The target is a DUF6156 family protein from Gammaproteobacteria, and the sequence here may be a single domain of it. The binder is a 90-residue helical minibinder. Structures and outcomes alike are computed: better and worse refer to predicted interfaces, not to affinities anyone has measured.

Target sequence: MNQEPSLIRRHFVSYSGIKLPLKLVNELTEDGLHNRNTFYRGYFDDQDRLLICQKIVYGEVESEHRYRYDDSGALRHVLIIEDDEERELEF

Starting binder sequence: GLRDATRAFIGSLEAWPARTPKARRLRDIAIRNLERFLAEPEGVDLIGHIRYLLGMLARFSGRLARYLDEDLRVAIRRFRRALQRALAAQ

Here is the predicted structure of the unmutated complex.
């Protein structure tokens, strides 16, 4: 995967709802991460779309979602990585 | 003290033959957490650090249960006890 300098990294307490992409909520500052065992790390593009969502537990990426959107902005593909296993969802 | 116990546990993790990519990854994460604790200023949120490390230890041993050898299991129990004693002293 090409690492891109344009991605914006943000941290959140949780997500809301049952839809994908996850709606990350309660944004954290760096101080809010101090000794926090569990949080979400999101990587956003310059159009504020969530591209990568990671659940962090004691510094480990417990699960990761990678989102791909079509030209209209609709979610088309999700790669889910958990326990070193991958699953794909298409829409 | 707790700092010496932390350094000893890092040594045990470094000596452990982490034979799979998952085991090596989790070992390295654990060592980073322990080194971050050792780098923190004395007395700043010690209870928070101890609780974080206890939680990490519980998760680490659960995630790696089938990969642990006896030497590392003993090291985990010793470090957990050191953390618990330090917490009780607060």
């Amino acid at each position: 995967m090409n690492q891109e300098p344009s991605l914006i990294r943000r941290h959140f307490v949780s997500y809301s709802g049952i839809k994908l992409p996850l709606k990350l909520v309660n944004e954290l500052t760096e101080d809010g991460l101090h000794n926090r065992n569990t949080f979400y790390r999101g990587y956003f593009d310059d159009q504020d779309r969530l591209l990568i969502c990671q659940k962090i537990v004691y510094g480990e990426v417990e699960s990761e979602h990678r989102y791909r959107y079509d030209d209209s902005g609709a979610l088309r593909h999700v790669l889910i990585i958990e326990d070193d296993e991958e699953r794909e969802l298409e829409f | 003290g707790l700092r010496d116990a932390t350094r000893a546990f890092i040594g045990s993790l470094e000596a452990w033959p982490a034979r799979t990519p998952k085991a090596r990854r989790l070992r390295d994460i654990a060592i980073r957490n322990l080194e971050r604790f050792l780098a923190e200023p004395e007395g700043v949120d010690l209870i928070g650090h101890i609780r974080y490390l206890l939680g990490m230890l519980a998760r680490f041993s659960g995630r790696l249960a089938r990969y642990l050898d006896e030497d590392l299991r003993v090291a985990i129990r010793r470090f957990r006890r050191a953390l618990q004693r330090a917490l009780a002293a607060q």

The site on the target is polar and rich in acid. Its strand residues are Val57, Glu60 and Glu62, and its loops contribute His34, Asn35, Arg36, Asn37, Tyr58, Gly59, Asp83 and Asp84. The starting binder covers this with two helices and the loop between them. From helix 2, Arg25 forms a salt bridge with target Asp84, Leu26 and Ile29 lie against Glu60, and Asn33 hydrogen-bonds to the backbone of Tyr58. Asp45 in the loop and His49 in helix 3 both hydrogen-bond to Asn35. Further along helix 3, Tyr52 covers Asn35 to Asn37 and Tyr58, Met56 sits on Tyr58, and Arg59 and Arg63 form salt bridges with the acids.

The template is the best design so far, which at first is this starting binder.

## Mutant 1: His49Asn

Here is the call for His49Asn: predicted binding is down, by a large margin. The template stays as it is. In the template, His49 hydrogen-bonds to target Asn35 and rests against it. With Asn there, the model no longer places the binder reliably, so there are no new contacts to trust. Asn is smaller but can still hydrogen-bond, so the contacts alone don't explain so large a drop.

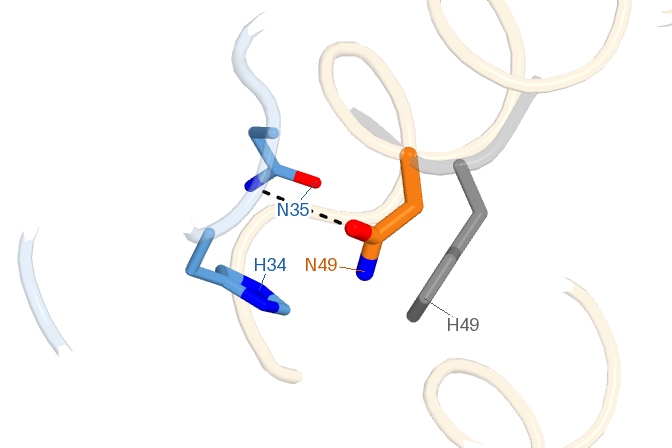
His49Asn at the binder's helix 3, old side chain gray and new one orange, with target residues His34 and Asn35 in blue. These views use one predicted model apiece and draw its polar contacts as dashes; the description keeps to bonds found in a majority of the models.

## Mutant 2: Tyr52Glu

Tyr52Glu — predicted call: much worse. The template is unchanged. Tyr52 lies in helix 3 and covers a broad patch of the target: Asn35, Arg36, Asn37 and Tyr58. The mutant has no dependable predicted pose, so what Glu52 would touch is unknown. The likely reason for the loss is that a small, charged side chain cannot replace the wide aromatic surface of Tyr.

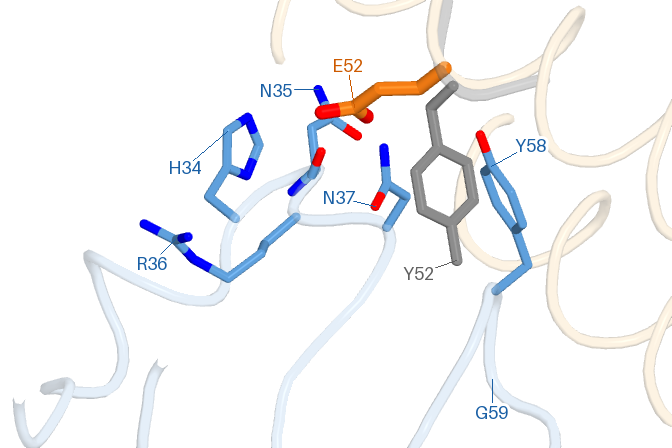
Tyr52Glu laid onto the earlier design's pose, with target residues His34, Asn35, Arg36, Asn37, Tyr58 and Gly59.

## Mutant 3: Arg25Asn

The Arg25Asn variant has been scored against the template, and its predicted binding is judged far worse. The template carries on unchanged. Arg25, in helix 2, makes a salt bridge with target Asp84. Asn is shorter and has no charge, so it cannot form that bridge, which probably accounts for at least part of the loss. The model does not settle on a binding pose for this mutant.

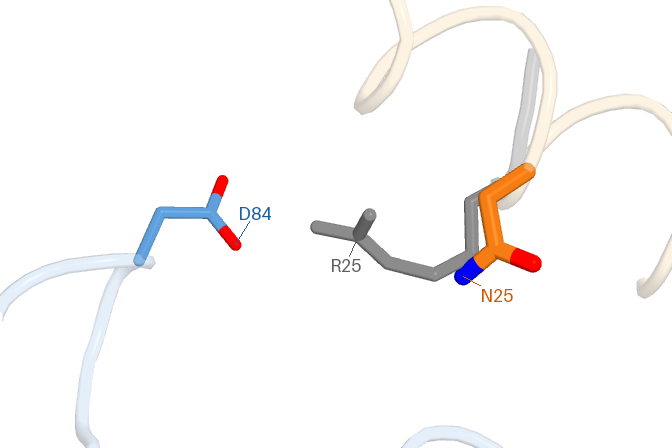
Arg25Asn laid onto the earlier design's pose, with target residue Asp84.

## Mutant 4: Leu26Arg

After Leu26Arg, the binder is predicted to hold on to the target much more loosely than the template does, so the template stays. Leu26 is one helix position along from Arg25 and lies against target Glu60. On charge alone, an Arg beside a Glu looks attractive, yet the predicted pose falls apart. Perhaps this spot needs a compact, nonpolar side chain more than another charge, but the contacts don't prove it.

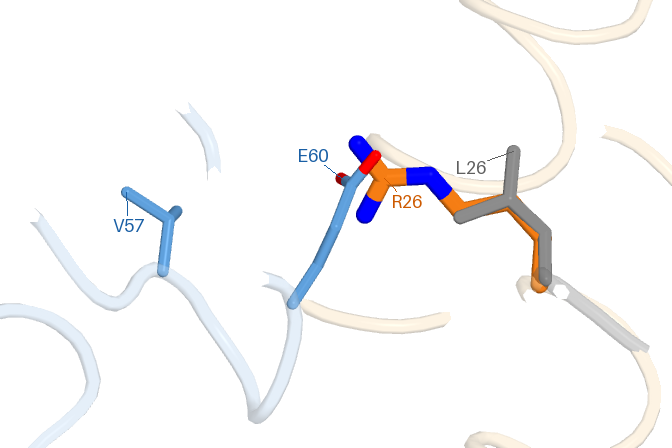
Leu26Arg laid onto the earlier design's pose, with target residues Val57 and Glu60.

## Mutant 5: Asn33Phe

The predicted affinity of the Asn33Phe variant, set against the template, comes out far behind. The template is kept. Asn33, in helix 2, uses its side chain to hydrogen-bond to the backbone of target Tyr58. Phe has no polar group to do this and is much bulkier, which plausibly explains the loss. No trustworthy pose remains to show where the ring would go.

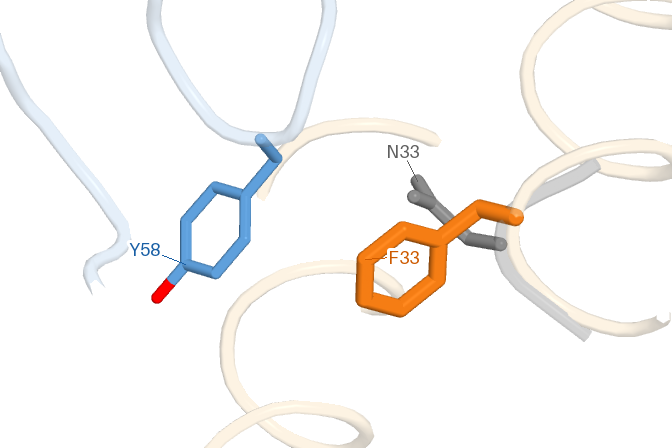
Asn33Phe laid onto the earlier design's pose, with target residue Tyr58.

## Mutant 6: Pro21Lys + His49Asn + Arg59Tyr

Of the two, the template and the Pro21Lys + His49Asn + Arg59Tyr variant, the better predicted binder of the target is the variant. It becomes the new template.

Position 21 has no lasting contact before or after. Asn49 keeps the hydrogen bond to target Asn35 that His49 made, without resting against it. Arg59 had covered Val57 and Tyr58 and formed salt bridges with Glu60 and Glu62; Tyr59 covers the same two residues and hydrogen-bonds to both acids. Elsewhere, Lys22 gains a salt bridge with Asp83 and Arg25 gains one with Glu60, while Tyr52 loses Asn37.

Tyr suits position 59 because it pairs an aromatic face with a polar hydroxyl. Still, the three mutations come together, so none can claim the gain. Asn49 is evidently tolerated in this company, though His49Asn alone fared badly.

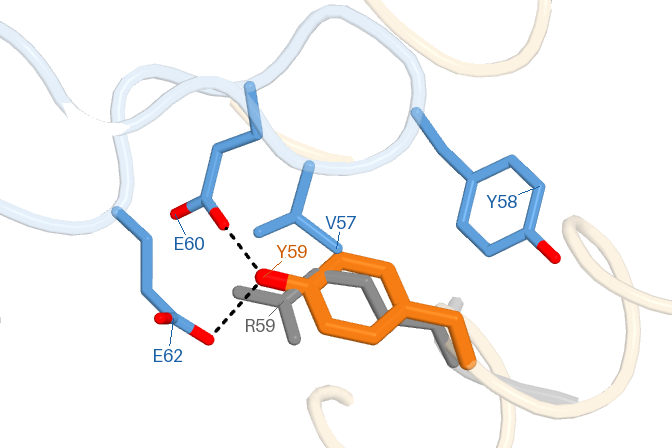
Arg59Tyr in helix 3, with target residues Val57, Tyr58, Glu60 and Glu62.

## Mutant 7: Glu40Leu + Asn49Phe + Phe60Met

Here is the call for Glu40Leu + Asn49Phe + Phe60Met: predicted binding is sharply down, and the template stays. In the template, Glu40 has only a marginal contact with target His34, Asn49 hydrogen-bonds to Asn35, and Phe60 sits on Tyr58. None of the replacements can be placed with confidence. Phe49 cannot make the side-chain hydrogen bond that Asn49 makes, a plausible contributor, but the three mutations cannot be separated.

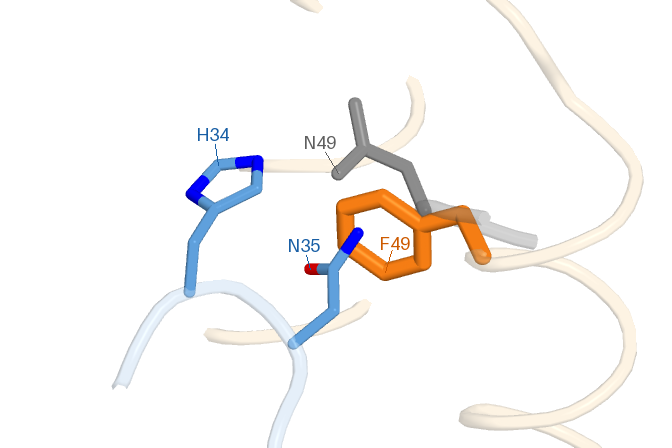
Asn49Phe in helix 3, with target residues His34 and Asn35.

## Mutant 8: Arg25His + Asp45Gly + Tyr59Gly

Arg25His + Asp45Gly + Tyr59Gly — predicted call: much worse. The template remains. All three positions are busy ones: Arg25 bridges target Glu60 and Asp84, Asp45 hydrogen-bonds to His34 and Asn35, and Tyr59 covers Val57 and Tyr58 while hydrogen-bonding to Glu60 and Glu62. Gly has no side chain to do any such work, so the two Gly mutations probably cost contacts. How the blame divides among the three is unknown, and the predicted pose is unreliable.

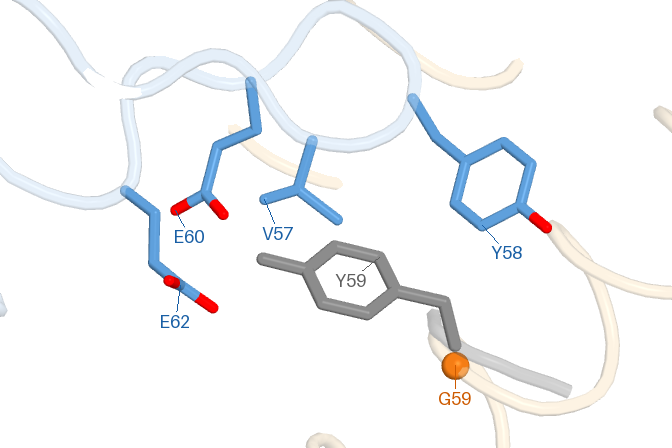
Tyr59Gly laid onto the earlier design's pose, with target residues Val57, Tyr58, Glu60 and Glu62.

## Mutant 9: Tyr59Glu

The Tyr59Glu variant has been scored against the template, and its predicted binding is judged far worse. The template is not replaced. This mutation stands alone, so it speaks directly about position 59. Tyr59 touches Val57 and Tyr58 and hydrogen-bonds to target Glu60 and Glu62. A Glu here would bring negative charge towards two acids and give up the aromatic ring, so repulsion is a likely cause. The model finds no convincing pose.

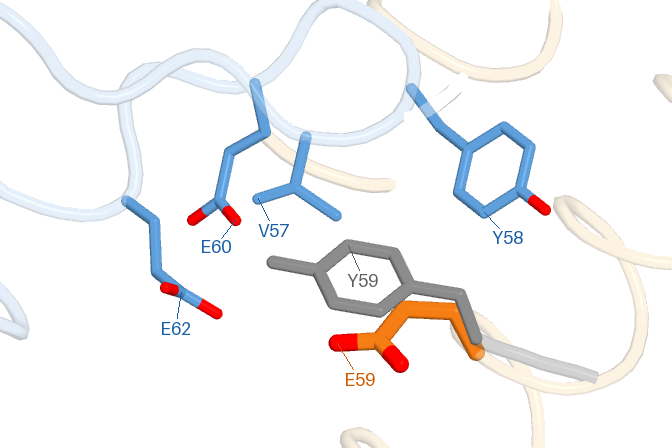
Tyr59Glu laid onto the earlier design's pose, with target residues Val57, Tyr58, Glu60 and Glu62.

## Mutant 10: Arg63Gln

After Arg63Gln, the binder is predicted to hold on to the target more loosely than the template does, so the template stands. Arg63, in helix 3, forms salt bridges with target Glu60 and Asp83. Gln63 has only a fleeting contact with Glu62. Gln is polar but uncharged, so losing both salt bridges is the probable reason for the decline.

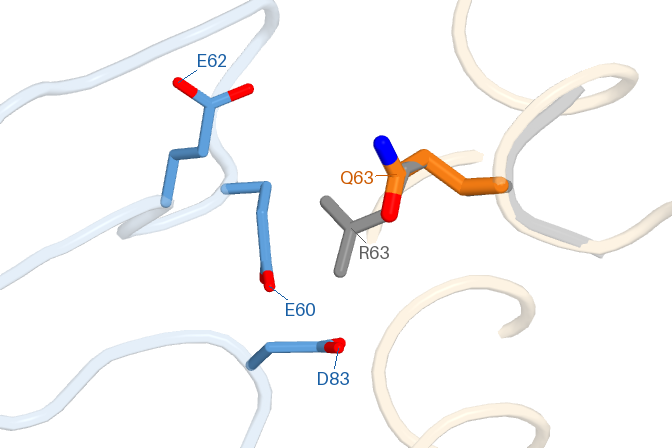
Arg63Gln in helix 3, with target residues Glu60, Glu62 and Asp83.

## Mutant 11: Ile29Thr

The predicted affinity of the Ile29Thr variant, set against the template, comes out ahead, and this variant becomes the new template. Ile29 sits in helix 2 against target Gly59 and Glu60, and Thr29 touches the same two residues. The one listed change elsewhere is a loss: Tyr59 no longer hydrogen-bonds to Glu60. Thr is smaller and more polar than Ile, which may suit a spot beside an acid, but the contacts don't really explain the gain.

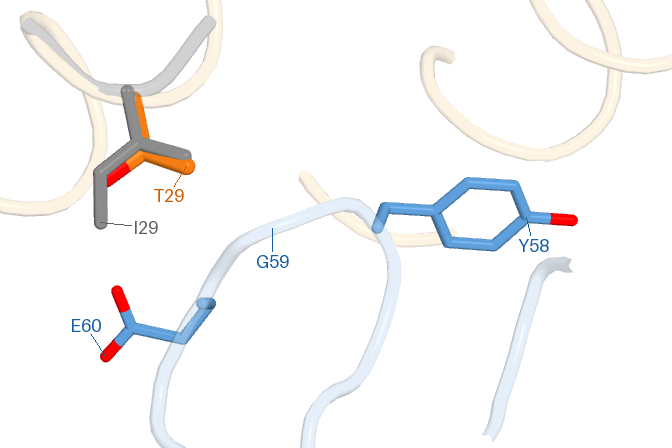
Ile29Thr in helix 2, with target residues Tyr58, Gly59 and Glu60.

## Mutant 12: Asn33Tyr

Of the two, the template and the Asn33Tyr variant, the better predicted binder of the target is the template, by a wide margin. It carries on. Asn33 still hydrogen-bonds to the backbone of target Tyr58. Tyr, unlike Phe, has a hydroxyl that could hydrogen-bond, yet it fares no better in kind: the pose is again untrustworthy. Bulk is a reasonable suspect, since both aromatic side chains are far larger than Asn.

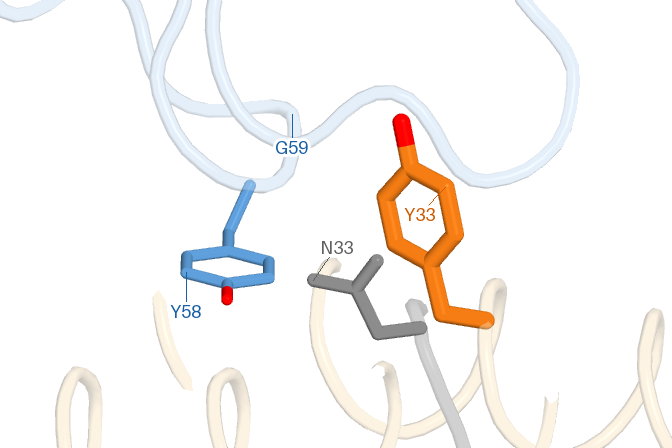
Asn33Tyr in helix 2, with target residues Tyr58 and Gly59.

## Mutant 13: Thr29Asn + Asn33Ala + Asp45Asn

Here is the call for Thr29Asn + Asn33Ala + Asp45Asn: predicted binding is far down, and the template stays. Thr29 lay against target Gly59 and Glu60; Asn29 hydrogen-bonds to Glu60 instead. Ala33 makes no lasting contact, so the hydrogen bond to the Tyr58 backbone is gone. Asp45 had bonded to Asn35, and Asn45 bonds to His34. The backbone of Gly48 picks up a hydrogen bond to Asn35, but Phe60 comes away from both Tyr58 and Glu60. Ala cannot replace Asn33's side-chain hydrogen bond, which may matter here, though the mutations are not isolated.

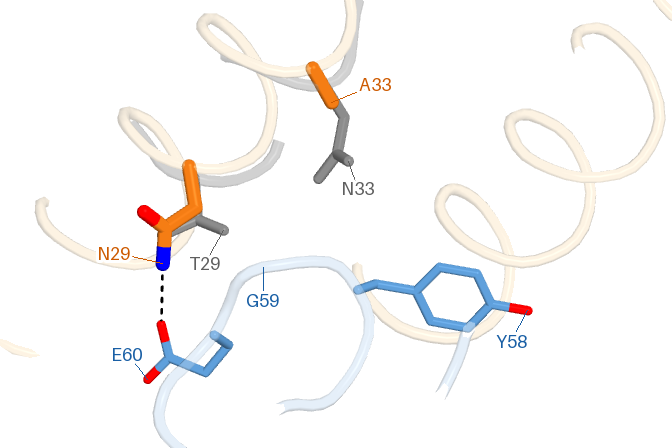
Thr29Asn and Asn33Ala in helix 2, with target residues Tyr58, Gly59 and Glu60.

## Mutant 14: Arg66Pro

Arg66Pro — predicted call: no real difference. The template is kept. Neither Arg66 nor Pro66, in helix 3, has a lasting contact with the target, which fits the flat result. Pro is usually a poor choice within a helix, so this tie says little about whether the binder would fold as well.

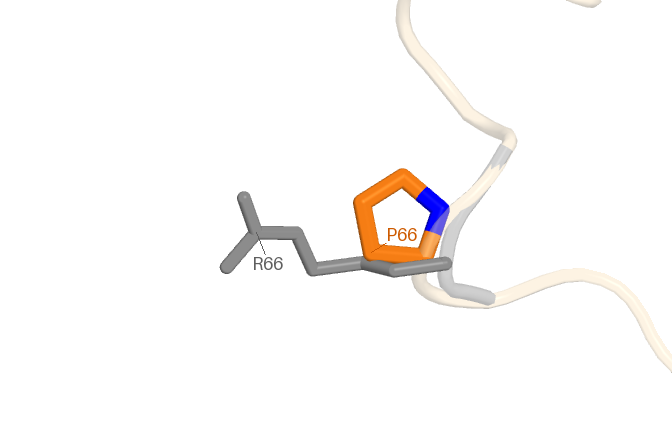
Arg66Pro in helix 3, with no target residue close enough to be drawn.

## Mutant 15: Lys21Ala + Glu40Asp + Gly48Asp

The Lys21Ala + Glu40Asp + Gly48Asp variant has been scored against the template, and its predicted binding is judged worse. The template holds its place. Lys21 and Glu40 had slight contacts, with target Asp84 and His34 respectively, and both disappear. Asp48 gains a hydrogen bond to Asn35, but Asp45 loses its own to that same residue. The new bond therefore looks more like a swap than an addition, and the decline can't be pinned on any one mutation.

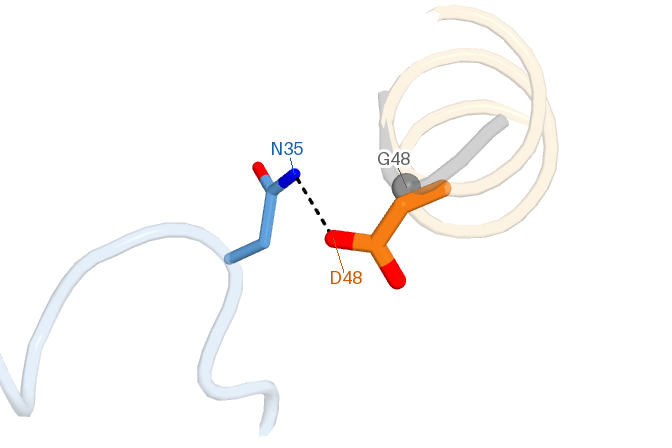
Gly48Asp in helix 3, with target residue Asn35.

## Mutant 16: Phe60Tyr

After Phe60Tyr, the binder is predicted to hold on to the target about as tightly as the template does, so the template is not replaced. Phe60 rests on target Tyr58 and Glu60. Tyr60 stays against Glu60 and hydrogen-bonds to the backbone of Tyr58. The two side chains are similar in size and both aromatic, so near-equivalence is unsurprising.

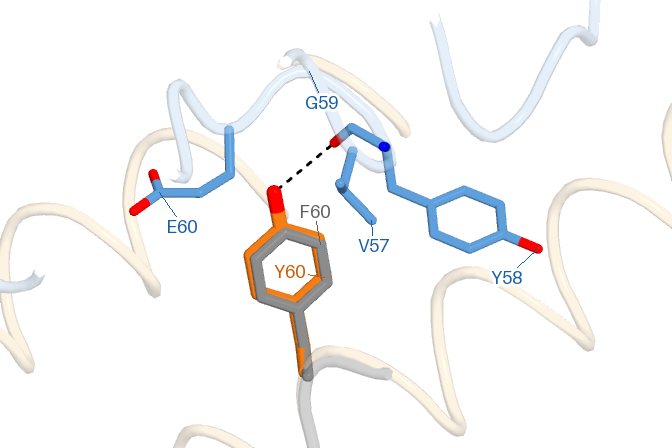
Phe60Tyr in helix 3, with target residues Val57, Tyr58, Gly59 and Glu60.

## The best design and what this target wants

The overall best is the Ile29Thr mutant, which carries Pro21Lys, His49Asn, Arg59Tyr and Ile29Thr relative to the start. It is predicted to bind far better than the starting binder, with a confidently modelled interface.

Final binder sequence: GLRDATRAFIGSLEAWPARTKKARRLRDTAIRNLERFLAEPEGVDLIGNIRYLLGMLAYFSGRLARYLDEDLRVAIRRFRRALQRALAAQ

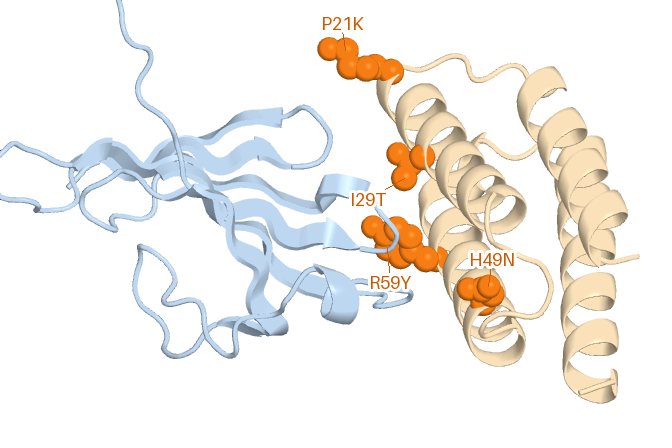
The whole final complex, target pale blue and binder pale orange, with the side chains that differ from the start as orange spheres.

The predictions favor a binder that answers the target's acids with positive charge. Arg25 and Arg63 do this against Glu60, Asp83 and Asp84, and neutral Asn25 or Gln63 scores worse. Lys22 joins in the final design, though it is never varied.

Position 59 favors Tyr, which covers Val57 and Tyr58 and hydrogen-bonds to the acids. Arg also works there in the starting design, but Glu is strongly disfavored. Aromatic surface is favored at 52, where Glu fails, and at 60, where Phe and Tyr come out even.

Asn33 looks hard to replace: Phe and Tyr each fail alone, and Ala fails in a combination. Leu26 should not become Arg. Position 29 favors Thr over Ile, for reasons the contacts leave open.

Around target Asn35, small polar side chains at 45 and 49 are the ones to keep, with some doubt: Asn49 succeeds only alongside other mutations, and the changes at 45 are never tested alone. Above all, the predictions advise against placing negative charge near Glu60 and Glu62, or bulk where Asn33 sits.